# Designing a nanobody against a bacterial DUF1428 domain-containing protein

Target sequence: MATYVDGFLTPVPKKNVEKYREIAAAAGKIWMKHGALEFVECMADDVKKGKWTSFPQAVQQKAGETVFFSYIVYKSRAHRDRVLAKVMADPYMVAHEGDPMPFDGKRMMWGGFAPILKLTAKKSKKATKAKKKK

Starting nanobody, numbered sequentially along the chain: DVQLVESGGGLVQAGGSLRLSCAASGFISDADLNYWGRQAPGKGREWVSGIFVEEGRTAYASSVKGRFTISRDNAKNTLYLQMNNLKPEDTALYYCARVEMEGPFTRRTYWGQGTQVTVSS

Co-folded model of the target and the binder:
Amino acid sequence: MATYVDGFLTPVPKKNVEKYREIAAAAGKIWMKHGALEFVECMADDVKKGKWTSFPQAVQQKAGETVFFSYIVYKSRAHRDRVLAKVMADPYMVAHEGDPMPFDGKRMMWGGFAPILKLTAKKSKKATKAKKKK
Amino acid sequence: DVQLVESGGGLVQAGGSLRLSCAASGFISDADLNYWGRQAPGKGREWVSGIFVEEGRTAYASSVKGRFTISRDNAKNTLYLQMNNLKPEDTALYYCARVEMEGPFTRRTYWGQGTQVTVSS
């Protein structure tokens, strides 16, 4: 069964990372409440500027900023549409409409992506436990 | 400045049908979602159904799926809710909303005043 993914890139001032995490966590709980399978925020760790393009260039990253690569996983496109509609109508989201964001929203990008290939590793229980113990 | 006005509510017997309308006026741009919500006496607000403007895809609360149909007429900037096989528990103030999104964390919502639907047993 194909999943569906919303993805986004956000340039965030390094001084605002904790505030961003708090806002994203609160919003992510609303997505999870309405049935999203995963809500993940990833901060750049080993991300380089490229010769022609890169993640920093895509979001016009400024000095003092980092970039977040973020995604939300759903069961299907139809499931994503139901979850998103409920999130957009959720009283928490409505009550926080207009709150200032700790990043420049004009340089944020986001959209929905349909997987056209999904390969999943089927690791043994022993190998999986060894990775968790590290 | 968007204005939303609902109409079509009223009193109906259980098993009956009603069609609600939500007319939008003023500057209409960049809406991502239109939806219907309802609030029954003594209860919190409940999301009922939504329609994504660009692609016209719809979603329904489980309590109304198969009985209610959301649609819209782009030429008239009007959102509809066809309600069939109405039940007393559908009694509520029904309101429409229009959501304009600027990202997953940033949005603007416009609200209608609501129209009363009362379903007698």

All structures and outcomes here come from computation, so they are plausible predictions that no measurement has confirmed.

## CDR2 and its neighbors

Q: Trial 1 makes the CDR2 changes Glu55Asp, Arg57Lys and Ala59Leu. How does it compare with the starting design, our first reference?

A: Predicted binding is about unchanged, so the reference stays. The binder loses salt bridges to target Arg77 and Asp81 and packing against Arg82, suggesting that this design can spare them.

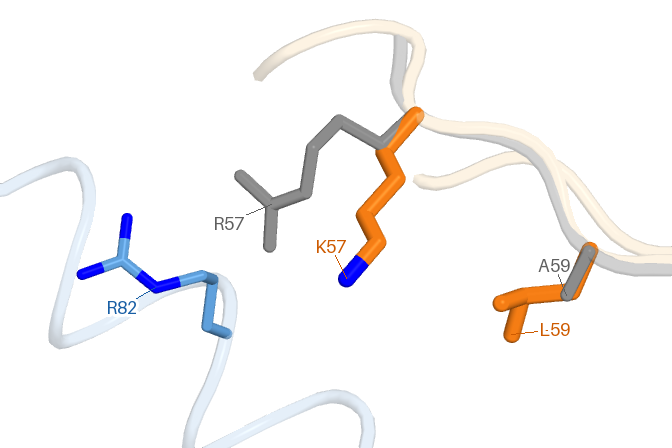
Arg57Lys and Ala59Leu near target Arg82, with the old binder overlaid on the new pose (old side chains gray, new orange, target blue). These views use one predicted model apiece and draw its polar contacts as dashes; the text goes by what most predictions agree on, which may be fewer bonds.

Q: Trial 2 combines Phe52Arg and Glu55Ser in CDR2 with Met101Leu in CDR3. What follows?

A: The set is predicted to be neutral and is not kept. The binder shifts, and its Arg52 retains only target Ala85 of the phenylalanine's partners. Binder Leu101 trades target Trp110 for Trp31 and Leu84. Binder Glu54 takes over the salt bridge to target Arg77, perhaps offsetting the losses.

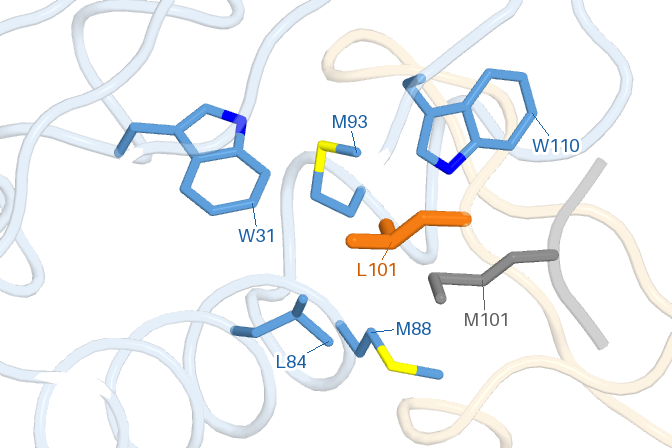
Met101Leu among target Trp31, Leu84, Met88 and Trp110.

Q: What do Leu33Ile in CDR1 and Phe52Tyr in CDR2 do in trial 3?

A: Predicted affinity increases, and this becomes the reference. Binder Ile33 keeps only target Met88, and Tyr52 has no stable partner. However, the binder moves, bringing its Met101 against target Leu84, Val87 and Met93. That hydrophobic packing may explain the gain, though neither change can be credited alone.

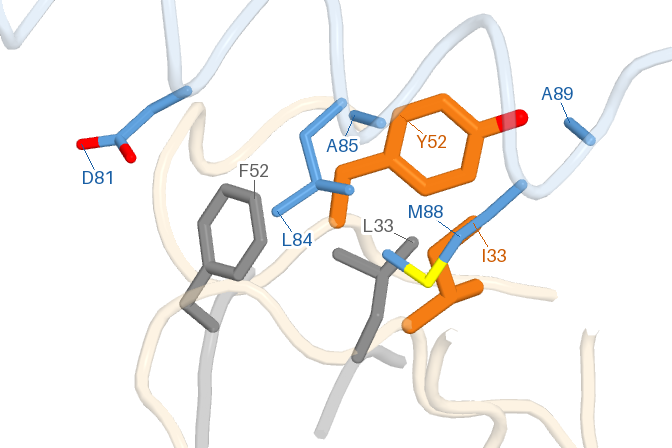
Leu33Ile and Phe52Tyr beside target Asp81, Leu84, Ala85 and Met88.

## CDR3 packing and the adjoining loops

Q: Trial 4 puts Glu102Tyr, Phe105Val and Arg107Trp into CDR3. How does it fare?

A: It is predicted to be severely damaging and is dropped. No reliable complex emerges, so only the old contacts offer clues. Valine is probably too short to replace binder Phe105 against target Tyr20, Ile23 and Ala24, and tryptophan cannot reproduce arginine's salt bridge to target Glu97.

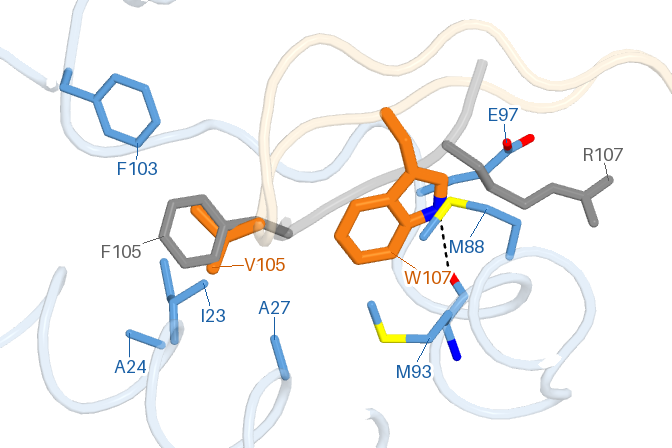
Phe105Val and Arg107Trp with target Ile23, Ala24, Met88 and Glu97.

Q: What is the effect of Ala31Asn, in CDR1, in trial 5?

A: It is predicted to be tolerated, without displacing the reference. Alanine only grazes the target, whereas asparagine hydrogen-bonds to target Arg80 and rests against Leu84. Added contacts need not bring a net gain.

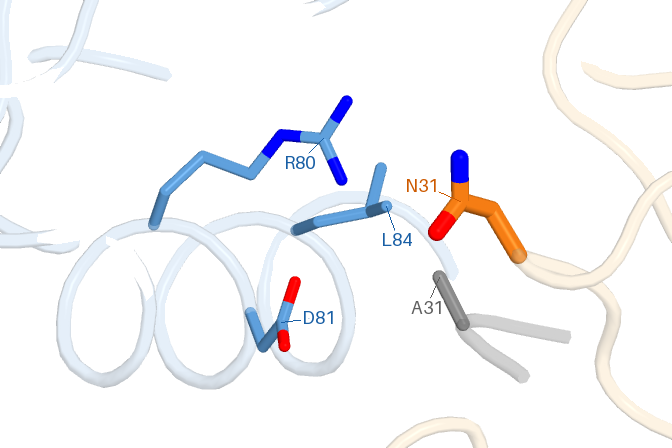
Ala31Asn near target Arg80, Asp81 and Leu84.

Q: Trial 6 changes CDR3 with Glu100Ala, Met101Leu and Phe105Trp. What results?

A: Predicted binding is reduced, and the reference stands. The larger ring adds target Thr10 and Met108, but binder Leu101 loses target Val87 and Met93, and binder Pro104 loses its backbone hydrogen bond to target Trp31. These losses may outweigh the new packing.

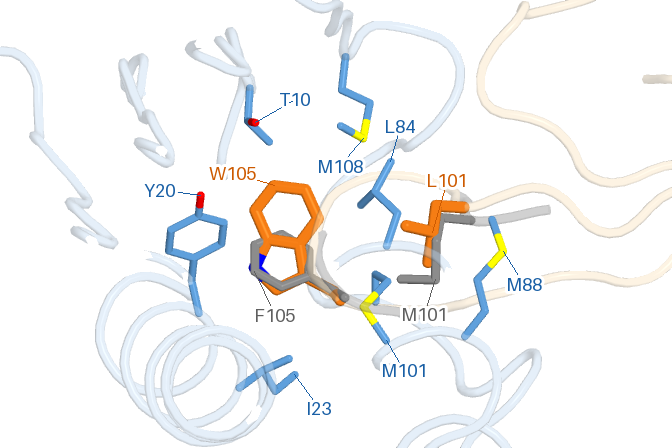
Phe105Trp and Met101Leu with target Thr10, Tyr20, Met88 and Met108.

Q: Trial 7 alters each CDR, with Ile33His, Glu54Asp and Gly103Asp. What happens?

A: The combination is computed to be highly unfavorable and is discarded. The binder cannot be placed with confidence. Histidine may suit target Met88 less than isoleucine does, and aspartate may bury a charge beside target Phe8, Met108 and Trp110.

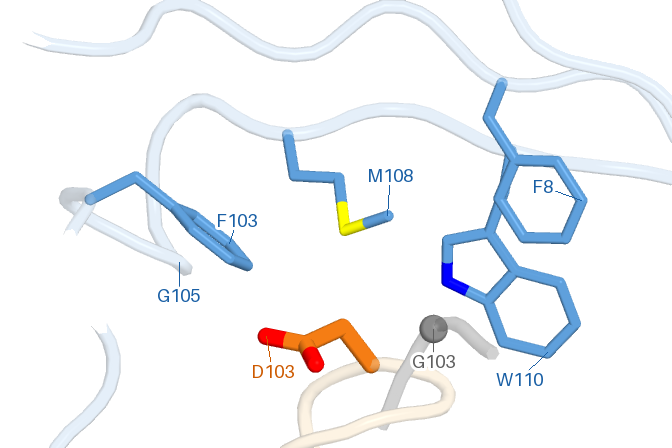
Gly103Asp near target Phe8, Met108 and Trp110.

Q: How does CDR3 respond to Met101Ile and Arg107Leu in trial 8?

A: Predicted affinity decreases sharply, so neither is kept. There is no trustworthy pose to inspect. Leucine cannot supply arginine's salt bridge to target Glu97 or its hydrogen bond to the target Met88 backbone, and branched isoleucine may fit poorly where flexible methionine lies.

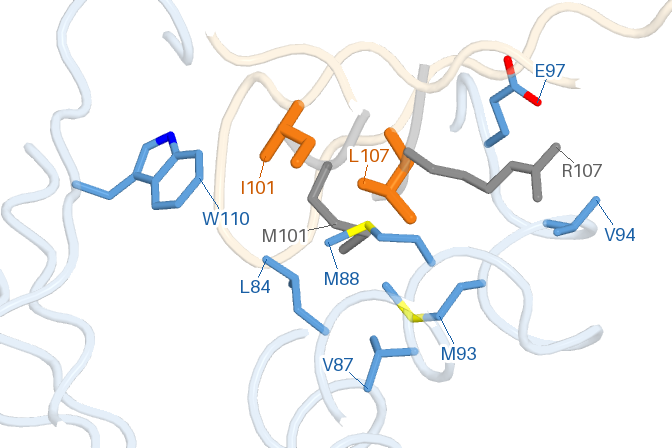
Arg107Leu and Met101Ile with target Leu84, Met88, Met93 and Glu97.

Q: Trial 9 pairs Glu54Asn in CDR2 with Met101Val in CDR3. What is the outcome?

A: The pair is predicted to be strongly deleterious and is rejected, with no dependable pose. In the reference, binder Glu54 only brushes target Asp81, while binder Met101 nestles among target Trp31, Leu84, Val87, Met88 and Met93. The short valine is therefore the likelier, though unproven, cause.

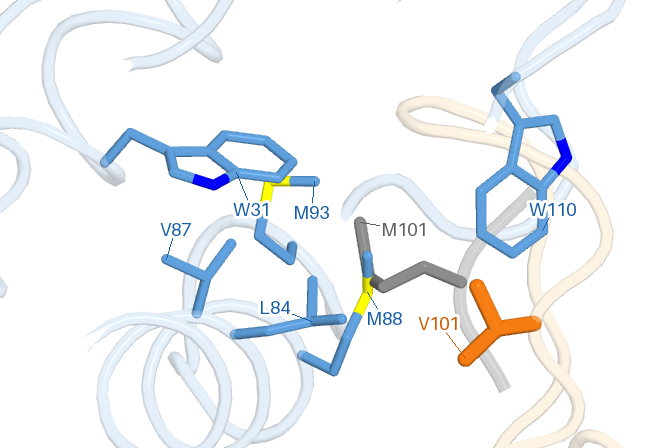
Met101Val among target Trp31, Leu84, Val87, Met88 and Met93.

Q: What comes of Gly103Asn and Arg108Lys, both in CDR3, in trial 10?

A: Predicted binding is improved, giving a new reference. Where glycine hardly reaches, binder Asn103 hydrogen-bonds to the backbone of target Gly105 and lies against Met108 and Trp110, which plausibly suits an uncharged amide. Binder position 108 remains marginal. The pose also shifts: binder Tyr35 and Trp47 gain contacts along the target's Ala85 to Ala89 helix, while binder Met101 gives up those from trial 3.

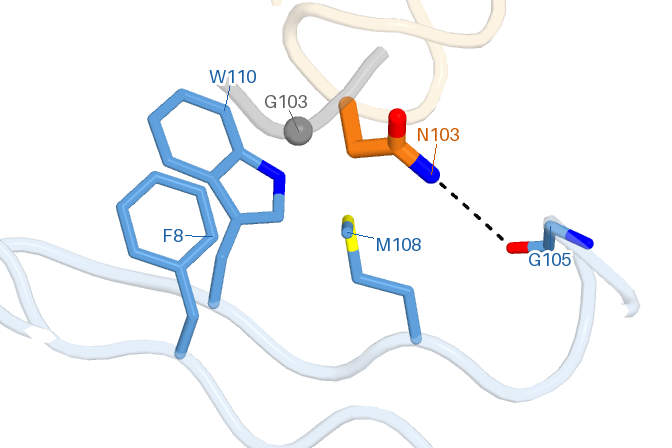
Gly103Asn beside target Phe8, Gly105, Met108 and Trp110.

Q: Trial 11 makes the CDR3 change Phe105Trp alone. How does it compare?

A: It is predicted to be advantageous and joins the reference. The ring keeps target Ala27, Trp31 and Met108, loses Met93, and adds the target's Phe8, Met101 and Phe103, apparently filling this hydrophobic pocket better. Trial 6 includes the same change, but with companions and from a different pose.

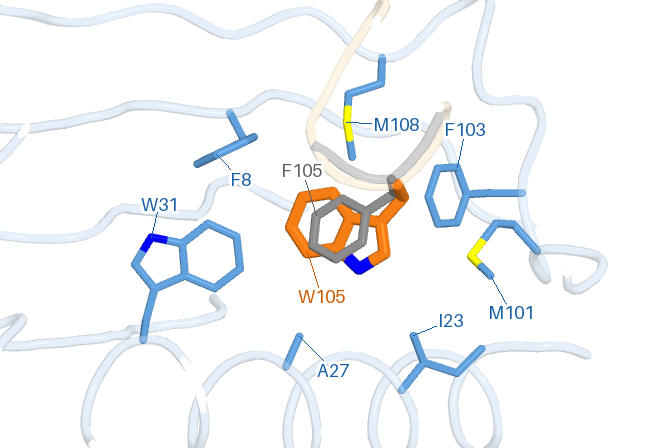
Phe105Trp among target Phe8, Ala27, Trp31, Met101 and Phe103.

## Polar positions around the hydrophobic center

Q: Trial 12 introduces Arg57Val in CDR2 and Arg107Tyr in CDR3. What is the effect?

A: The pair is computed to be unfavorable and is set aside. Both new side chains pack against the target, and tyrosine hydrogen-bonds to the target Met93 backbone. The likely cost is the loss of salt bridges to target Asp81 and Glu97, along with binder Tyr52's hydrogen bonds to the target backbone.

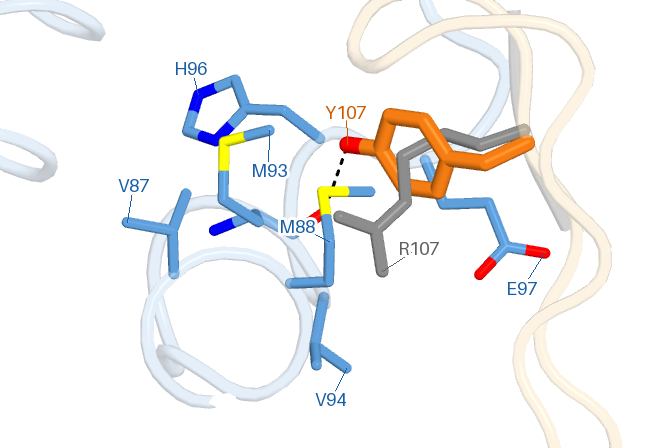
Arg107Tyr near target Met88, Met93 and Glu97.

Q: What does Arg57Val do by itself in trial 13?

A: Predicted binding is greatly reduced, and the reference holds. Valine touches only target Asp81 and cannot pair with its charge, which may matter more in this pose than in trial 1. Binder Trp105 also loses target Trp31. Since trial 12 suffers less, its Tyr107 appears to soften the damage.

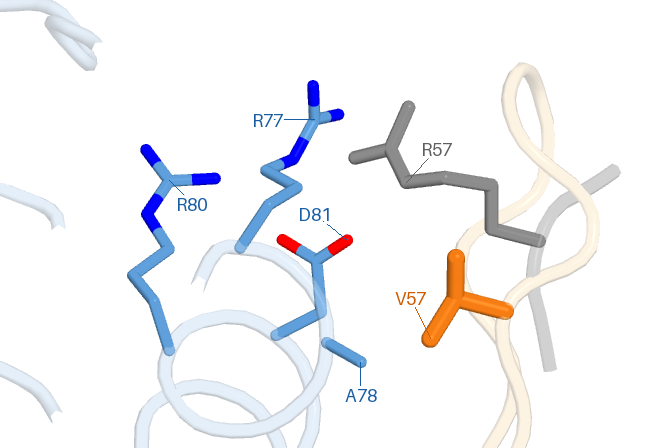
Arg57Val with target Arg77, Ala78, Arg80 and Asp81.

Q: Trial 14 combines Arg57Asp in CDR2 with Pro104Ala and Arg107Glu in CDR3. What follows?

A: Predicted affinity decreases steeply, and the changes are dropped. No credible pose is found. The new acids probably repel target Asp81 and Glu97, the arginines' former partners, while alanine offers less surface than proline to target Phe8, Trp31 and Trp110.

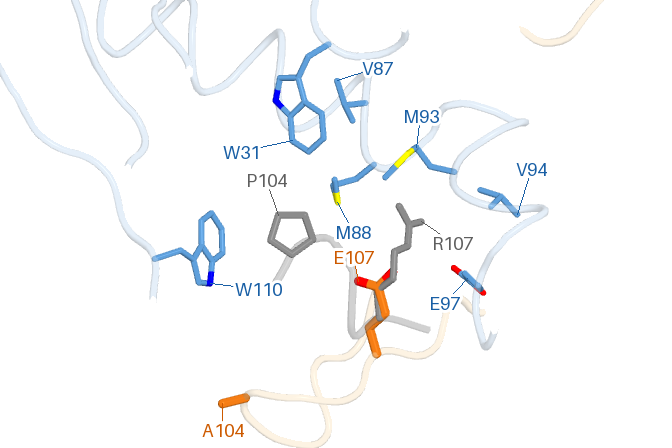
Arg107Glu and Pro104Ala, overlaid on the earlier pose, with target Trp31, Met88, Glu97 and Trp110.

Q: How do Ala31Asn in CDR1 and Glu102Asn in CDR3 fare in trial 15?

A: They are predicted to be very damaging and are not retained. Binder position 31 has no lasting contact before or after. Binder position 102 loses its backbone hydrogen bond to target Trp110, and binder Met101 also leaves that ring, suggesting a disturbed loop.

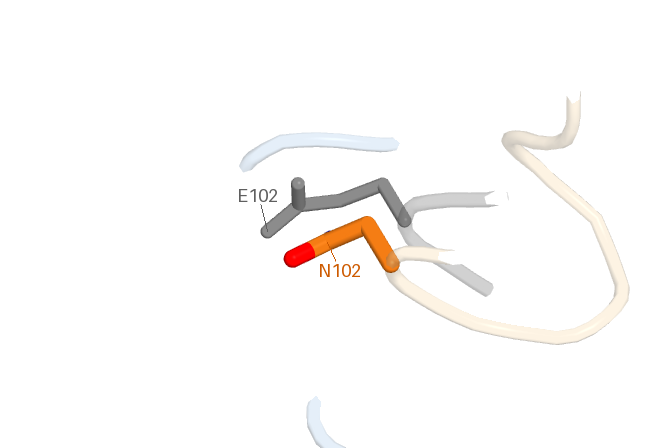
Glu102Asn, with no target residue near enough to draw.

Q: What happens with only Ala31Asn in trial 16?

A: The change is predicted to be neutral, leaving the reference in place. Neither side chain engages the target steadily. This points to Glu102Asn, alone or in combination, as the problem in trial 15.

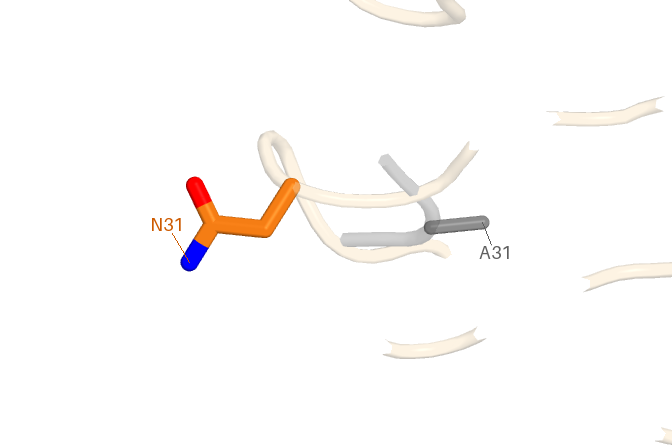
Ala31Asn, with the old binder overlaid on the new pose and no target residue within drawing range.

Q: Trial 17 brings together Glu55Ser and Arg57Val in CDR2 and Lys108Arg in CDR3. What results?

A: The set is predicted to be beneficial and becomes the reference. Unlike the glutamate it replaces, binder Ser55 hydrogen-bonds to target Asp81, while binder Val57 lies against target Ala78, Asp81 and Arg82. Binder Tyr52 trades its hydrogen bonds to the target backbone for one to target Arg80, and binder Ile33 gains target Leu84 and Ala85. Serine may replace the polar partner that valine removes, but the restored binder Arg108, though barely in contact, could also contribute.

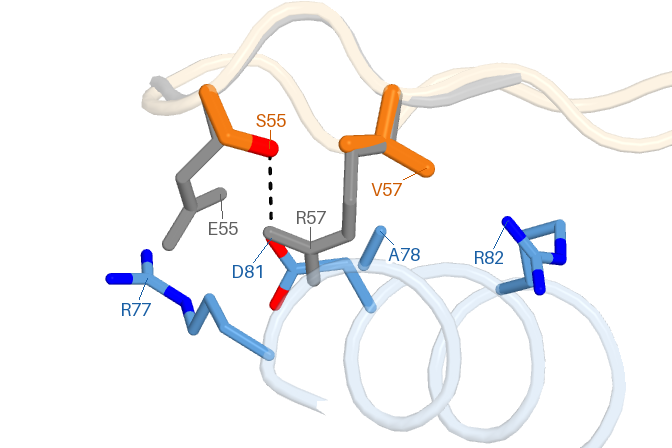
Arg57Val and Glu55Ser near target Arg77, Ala78, Asp81 and Arg82, with the old binder overlaid on the new pose.

## The whole interface

The best design comes from trial 17 and carries Leu33Ile, Phe52Tyr, Glu55Ser, Arg57Val, Gly103Asn and Phe105Trp. Its interface is confidently modelled, and predicted binding is greatly improved over the start.

Final sequence: DVQLVESGGGLVQAGGSLRLSCAASGFISDADINYWGRQAPGKGREWVSGIYVESGVTAYASSVKGRFTISRDNAKNTLYLQMNNLKPEDTALYYCARVEMENPWTRRTYWGQGTQVTVSS

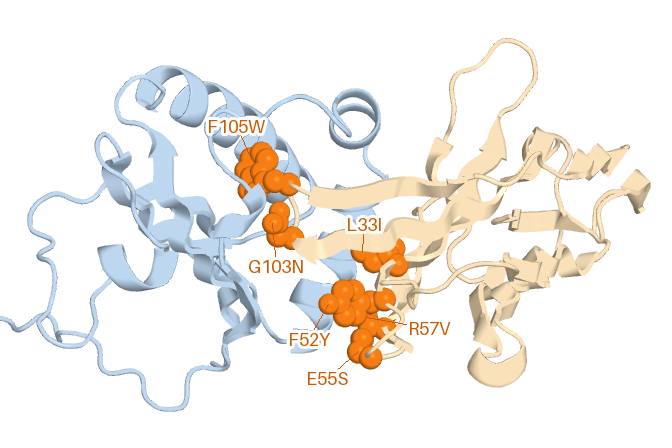
The final complex, with the target pale blue, the binder pale orange and side chains differing from the start as orange spheres.

The predictions favor a CDR3 that covers the target's hydrophobic surface around Phe8, Trp31, Met88, Met108 and Trp110. On the binder, that means flexible Met101, Glu102 with its backbone hydrogen bond, uncharged Asn103, Pro104 and a large aromatic Trp105. Binder Arg107 supplies a positive charge for target Glu97.

Along the target helix from Arg77 to Ala89, they favor hydrophobic packing from binder Ile33, a hydrogen-bonding Tyr52, and a polar partner for target Asp81, either binder Arg57 or Ser55 alongside Val57.

They disfavor Arg57Val alone in the binder, as well as combinations containing acids at 57, 103 or 107, valine or isoleucine at 101, asparagine at 102, or smaller side chains at 104 and 105. Most of these warnings rest on grouped changes, so each residue's share remains uncertain.